Swaps in a minibinder against SdhE

The target is the FAD assembly factor SdhE from Alphaproteobacteria.

Target sequence: MTVIPDSPDVVLRPKQKAVLFRAMRRTMSEVERIMQRFIAQELVHMDDVACDRFSELLNQSDADLWDWLTGIKTPPVSVNREDLHRLERYRRE

Starting minibinder, 65 residues: MSEEELEREIRKSKRFFKSAERKHERKMRASPKDSRPLQIRYNLLKDAYENYVRGLEEELRRLRA

Structure prediction before any mutation:
Amino acid sequence: MTVIPDSPDVVLRPKQKAVLFRAMRRTMSEVERIMQRFIAQELVHMDDVACDRFSELLNQSDADLWDWLTGIKTPPVSVNREDLHRLERYRRE
Amino acid sequence: MSEEELEREIRKSKRFFKSAERKHERKMRASPKDSRPLQIRYNLLKDAYENYVRGLEEELRRLRA
């Protein structure tokens, strides 16, 4: 049910809000689920540099993200592998 | 981002949020007893949406100046 911080008084910085919105704006349910889990655990700890870097992954299509997270395709060198790896951790059932 | 890309991103964001707003209204009608957690989640999404689009519109304005 709740995959976002539950406190009504949670104050997010503008870059965290941008990450939140874009992470929730997904079209594949598999990617949406991974993003919801990532946001619930990681968003409040992300500084502005981390938010900007992660936003580059959020620019990618859900199909590409899914192919990279599952290993069907090798991500291009322009994709931050550490950020992709952090996201992949939330794919497990 | 180019001016065209910014315009496209703004339209995409607005379409998504309009759909999210309708879904929220439907959920509130269907489950009035559970309205508080639904409202909290929606308020966070709405605030994040407004922040994101404002940033895009500011950047678009800078490109057009």
């Amino acid at each position: 049910m709740t995959v976002i911080p539950d406190s009504p008084d949670v104050v997010l910085r503008p870059k965290q809000k941008a990450v939140l919105f874009r992470a929730m704006r997904r079209t594949m349910s598999e990617v949406e689920r991974i993003m919801q889990r990532f946001i619930a655990q990681e968003l409040v700890h992300m500084d502005d540099v981390a938010c900007d870097r992660f936003s580059e992954l959020l620019n990618q299509s859900d199909a590409d993200l899914w192919d990279w997270l599952t290993g069907i395709k090798t991500p291009p060198v322009s994709v931050n592998r550490e950020d992709l790896h952090r996201l992949e951790r939330y794919r497990r059932e | 981002m180019s001016e065209e890309e910014l315009e496209r991103e703004i339209r995409k964001s607005k379409r998504f949020f309009k759909s999210a707003e309708r879904k929220h209204e439907r959920k509130m009608r269907a489950s009035p007893k559970d309205s508080r957690p639904l409202q909290i989640r929606y308020n966070l999404l709405k605030d994040a949406y407004e922040n994101y689009v404002r940033g895009l519109e500011e950047e678009l304005r800078r490109l057009r100046a």

All structures and effects on binding described here are computed predictions, not laboratory measurements.

Round 1 swaps K to E at position 12 and F to M at position 16, in the binder's first helix. The pair is predicted to weaken binding greatly. K12 lies against target R25 despite their like charges, and F16 covers target F21 and R25. The variant cannot be placed reliably, so the idea that losing the ring outweighs any charge relief is only an inference.

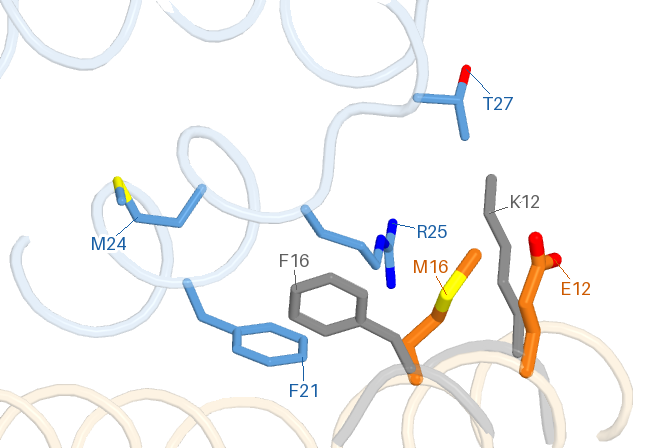
F16M and K12E overlaid on the earlier pose near target F21, M24 and R25, with old side chains gray, new ones orange and target residues blue. In every panel, a dashed line is a polar contact in that particular model; some don't hold up in repeat predictions, and the text doesn't count them.

Round 2 changes Y to F at position 52, in the second helix, and predicted binding weakens. Without its hydroxyl, the ring keeps target F21 and R22 but trades A18 for R25. Binder K12 and N51 lose their packing against target R25 and P14, respectively, suggesting a shifted fit.

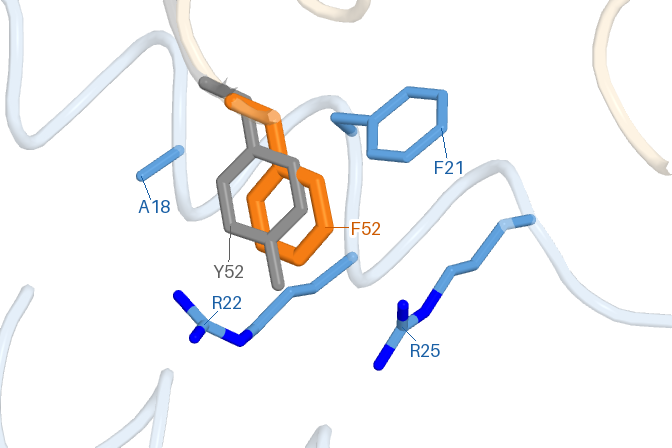
Y52F beside target A18, F21, R22 and R25.

Round 3 tries S to Y at position 13, in the first helix. Much weaker binding is predicted. The serine sits against target F21 and hydrogen bonds to R25. Tyrosine leaves no dependable pose, perhaps because its ring is too large for that space.

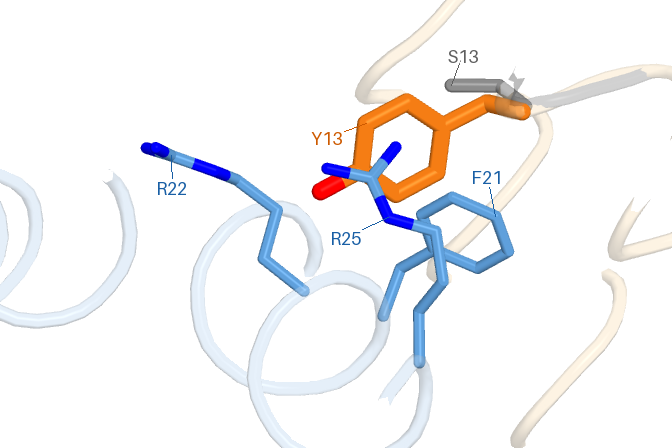
S13Y overlaid on the earlier pose, with target F21, R22 and R25.

Round 4 combines E to F at position 9 with L to P at position 45, and is predicted to weaken binding sharply. E9 forms a salt bridge with target R25, and L45 meets target M24. The variant's placement is uncertain. Phenylalanine cannot pair charges and proline tends to break helices, so either could be responsible.

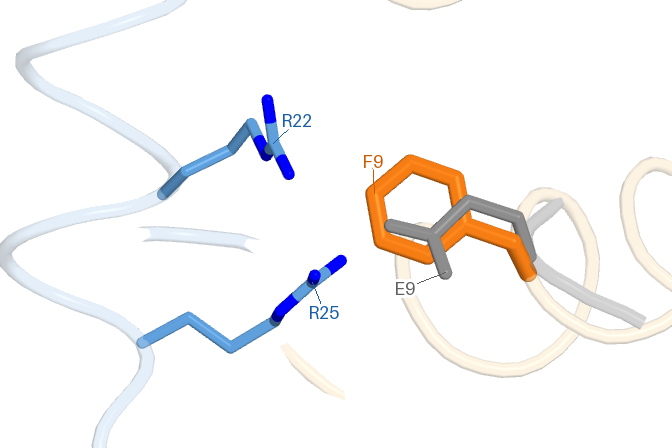
E9F superimposed on the earlier pose, near target R22 and R25.

Round 5 swaps E to Q at position 9, K to M at position 12 and F to L at position 16. Predicted binding is far weaker. All three original residues contact target R25, and no convincing complex emerges without them. Losing both the acid and the aromatic ring beside that arginine is a plausible cause.

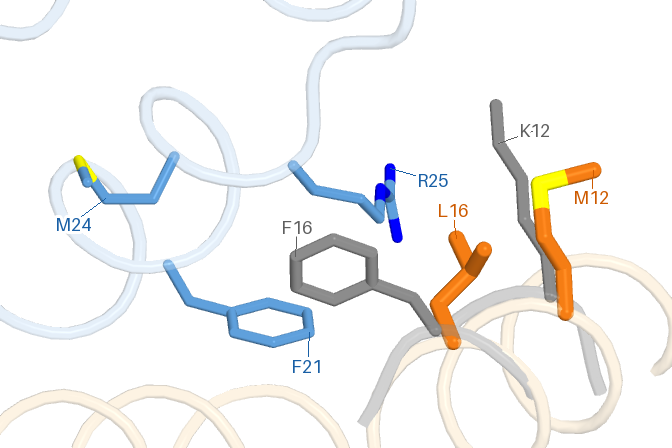
F16L and K12M overlaid on the earlier pose, with target F21, M24 and R25.

Round 6 changes N to V at position 51, in the second helix. This is predicted to strengthen binding, and the variant replaces the starting design as the incumbent. Valine gives up a hydrogen bond to the backbone of target P14 but still rests against P14 and K17. A nonpolar side chain may better suit the proline ring and the lysine's carbon stem.

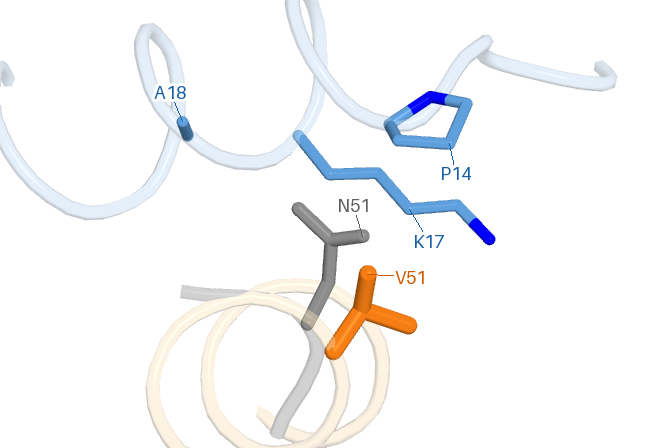
N51V beside target P14, K17 and A18.

Round 7 swaps R to S at position 41 and L to M at position 44, also in the second helix. Predicted binding strengthens, and both join V51 in the incumbent. Position 41 keeps target T2 but lets go of M1. Where leucine only grazes target I4, P5 and L20, methionine settles against I4 and P5. Its flexible reach may help, though neither swap is tested alone.

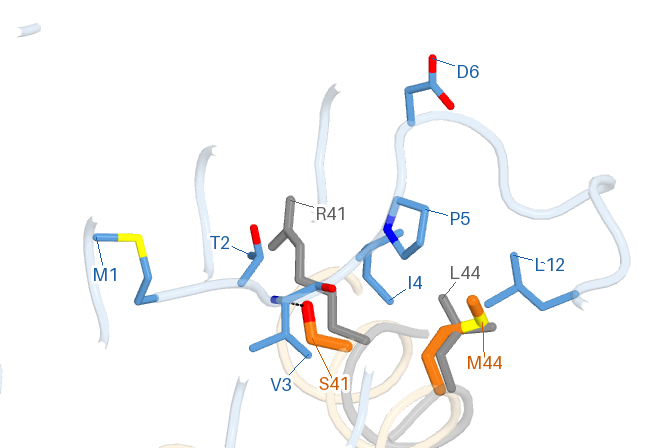
R41S and L44M with target M1, T2, I4 and P5.

Round 8 tries K to V at position 12 and Y to F at positions 49 and 52. The set is predicted to weaken binding greatly. Both rings keep their target partners, F21 for position 49 and A18, F21 and R22 for position 52. However, valine only brushes target R25, and binder S41 and V51 lose target T2 and P14, respectively, hinting at a looser interface.

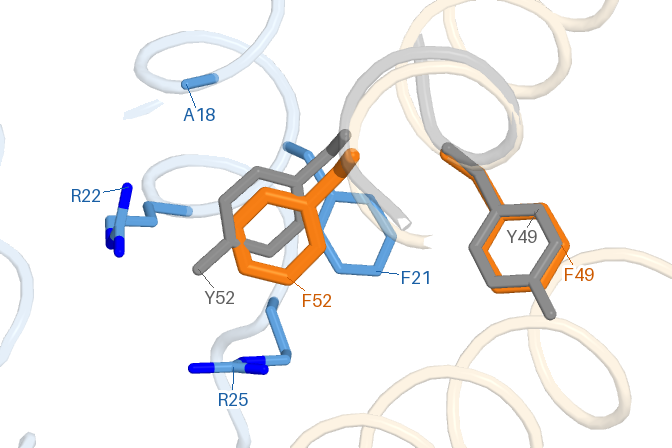
Y52F and Y49F with target A18, F21, R22 and R25.

Round 9 combines A to G at position 48 with Y to F at positions 49 and 52. Binding is expected to be much weaker. Alanine, in the second helix, nestles against target K17 and L20, whereas glycine skims K17, A18 and F21. The rings hold their contacts, while binder S41 loses target T2.

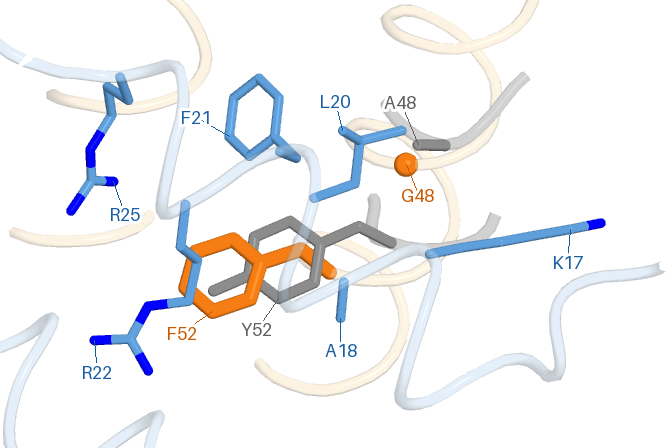
Y52F and A48G with target K17, A18, L20, F21 and R22.

Round 10 swaps L to R at position 38 and Y to F at position 52, and predicted binding weakens steeply. Neither residue at position 38 contacts the target steadily. The ring at 52 loses target A18, and binder L45 and V51 lose target F21 and P14, respectively. A new contact between binder M44 and target L12 apparently does not compensate.

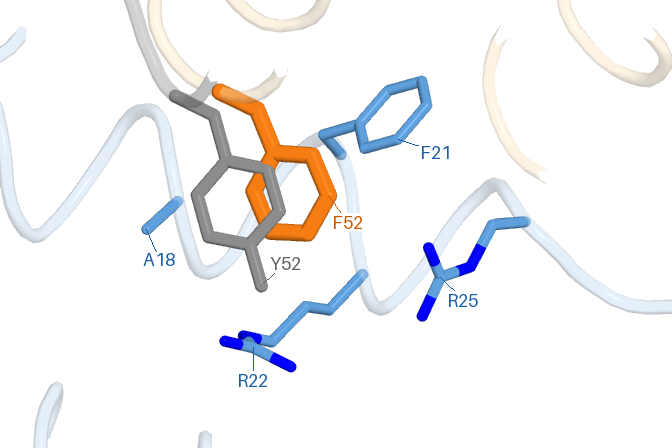
Y52F near target A18, F21, R22 and R25.

Round 11 tests A to G at position 48 alone. It is predicted to weaken binding. Packing against target K17 and L20 again gives way to glancing contacts, and binder S41 loses target T2. The penalty is smaller than in round 9, suggesting that the paired ring swaps add to the cost there.

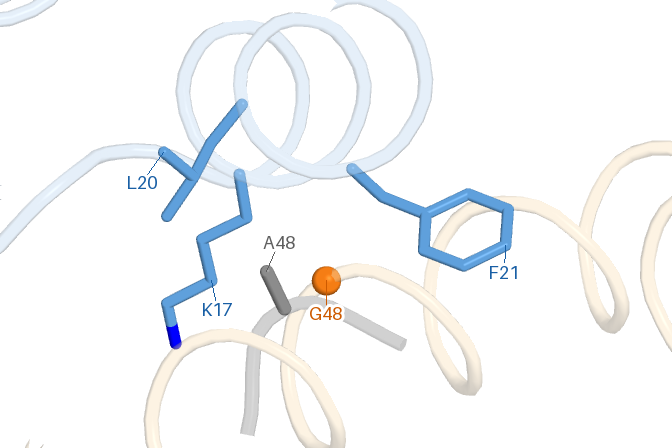
A48G beside target K17, L20 and F21.

Round 12 changes E to Q at position 9, I to L at position 40 and A to I at position 48. The prediction is far weaker binding, with no reliable placement. I40 has no steady target partner in the incumbent. Likelier causes are the lost salt bridge to target R25 or crowding by isoleucine near target K17 and L20.

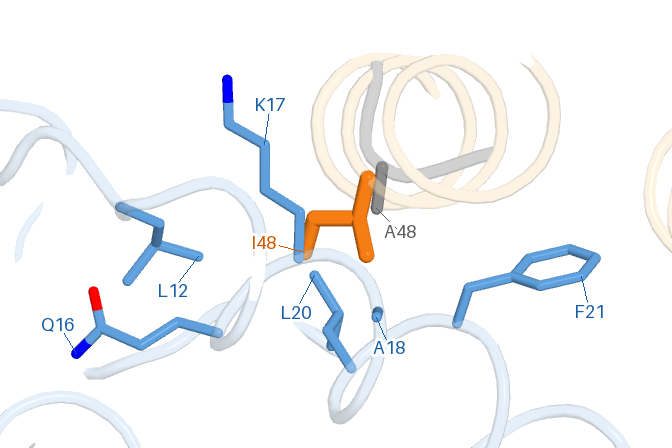
A48I overlaid on the earlier pose, with target K17, A18, L20 and F21.

Round 13 combines K to V at position 12, A to G at position 48 and Y to F at position 52. Together they are predicted to strengthen binding, and all three enter the incumbent. Valine lies against target R25 without lysine's repelling charge. Glycine trades alanine's packing for light contacts, F52 retains target A18, F21 and R22, and binder L45 gains target M1. Each swap has appeared in a losing variant, so the benefit seems to depend on the combination, which the contacts do not fully explain.

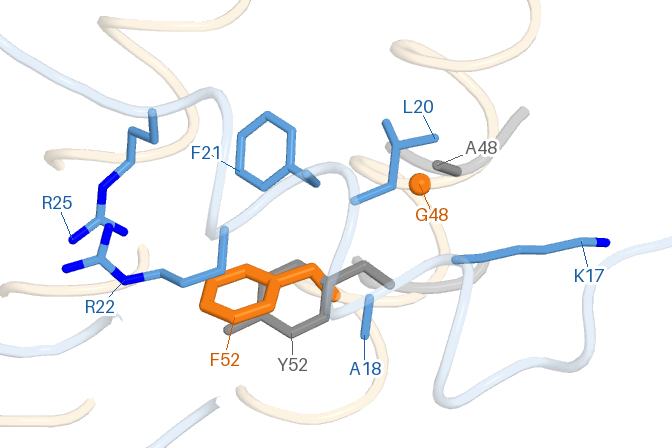
Y52F and A48G among target K17, A18, L20, F21 and R22.

Round 14 swaps S to D at position 13 and K to E at position 27. A large weakening of binding is predicted. Aspartate stays against target F21 and replaces the hydrogen bond to R25 with a salt bridge, while position 27 hardly reaches target M1 either way. Binder V12 and V51 lose target R25 and K17, respectively, so the added charge pair may come at the expense of packing.

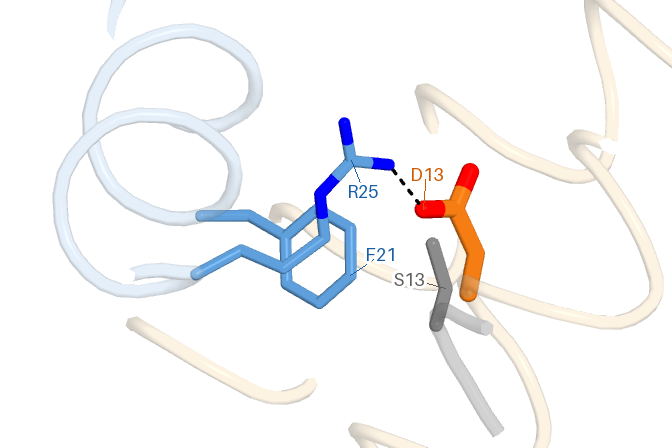
S13D beside target F21 and R25.

Round 15 tries V to I at position 12 and F to Y at positions 16 and 52, and is predicted to weaken binding. Positions 12 and 52 keep their partners. Y16 still covers target F21 and R25 but exchanges packing against M24 for a hydrogen bond to its backbone. That may be a poor trade, although the swaps cannot be separated.

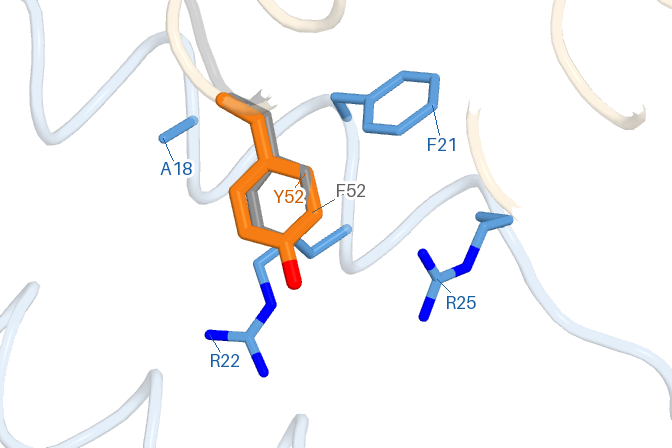
F52Y with target A18, F21, R22 and R25.

Round 16 changes E to K at position 9 and M to Q at position 44. Modelled binding weakens greatly, and the pose becomes uncertain. Lysine would repel target R25, which glutamate attracts, and glutamine would bring a polar amide to the nonpolar target I4 and P5.

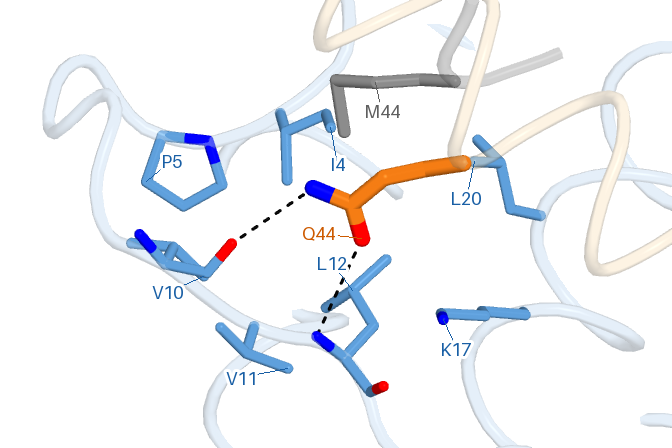
M44Q near target I4, P5, L12 and L20.

Round 17 swaps S to L at position 13, which is predicted to weaken binding severely. Leucine cannot make serine's hydrogen bond to target R25, and no trustworthy pose results. As with tyrosine, bulk beside target F21 may be the difficulty.

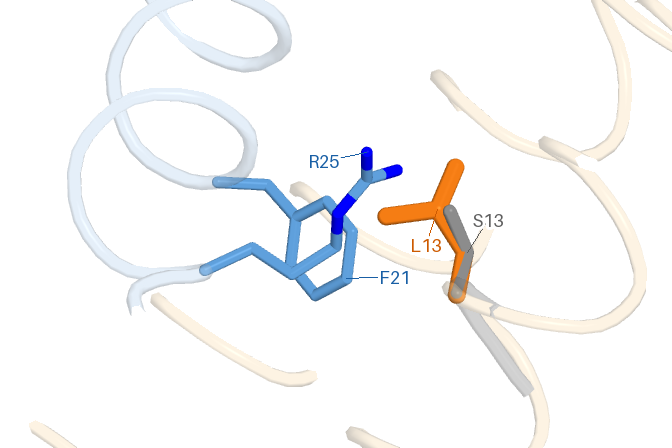
S13L superimposed on the earlier pose, with target F21 and R25.

Round 18 pairs G to N at position 48 with Y to E at position 49. Predicted binding is much weaker, and the complex has no settled arrangement. Asparagine may crowd target K17, A18 and F21, which glycine just reaches, while glutamate removes a ring that rests on target F21.

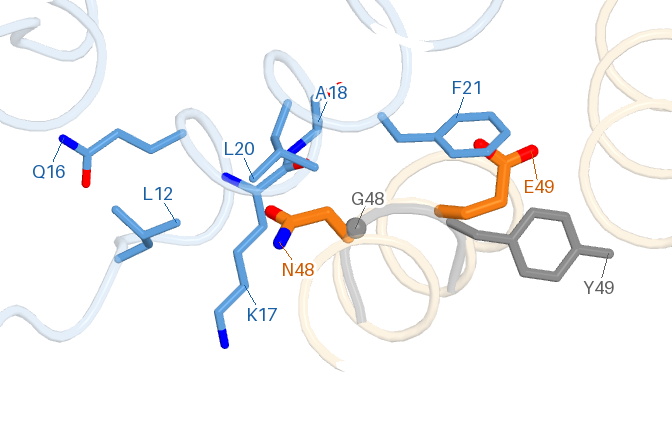
G48N and Y49E overlaid on the earlier pose, with target K17, A18, L20 and F21.

The best design is the incumbent from round 13, carrying V12, S41, M44, G48, V51 and F52. It is predicted to bind far more strongly than the start, with a confidently modelled interface.

Final sequence: MSEEELEREIRVSKRFFKSAERKHERKMRASPKDSRPLQISYNMLKDGYEVFVRGLEEELRRLRA

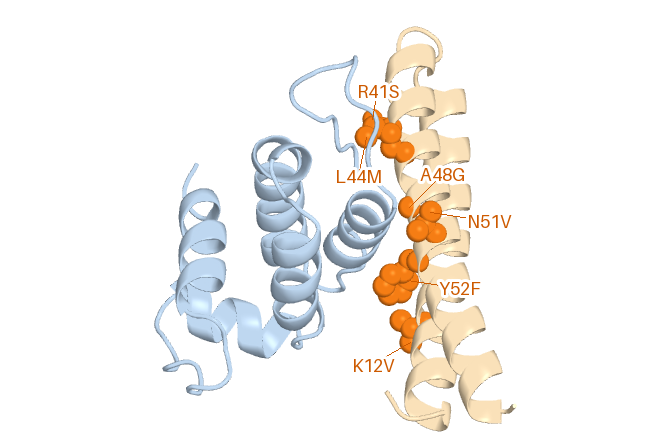
The whole final complex, with the target pale blue, the binder pale orange and side chains that differ from the start as orange spheres.

The predictions favor a binder that surrounds target F21 and R25. On the binder's first helix, that means glutamate at 9 for the salt bridge, a small hydrogen-bonding serine at 13 and phenylalanine at 16. On the second, leucine at 45 and aromatic rings at 49 and 52 enclose target F21. The evidence for positions 9, 16, 45 and 49 comes only from combined swaps.

Nonpolar packing is favored nearby, with valine at 51 against target P14 and K17, and methionine at 44, introduced with serine at 41, against target I4 and P5. Binder D47 forms a salt bridge with target K17 but is never varied. Valine at 12, glycine at 48 and phenylalanine at 52 are favored as a set, although the last two each weaken predicted binding alone.

The predictions disfavor larger residues at 13, along with variants that remove the acid at 9, put proline at 45 or exceed alanine's size at 48. An extra hydrogen bond or salt bridge is no assurance of stronger predicted binding when packing is lost alongside it.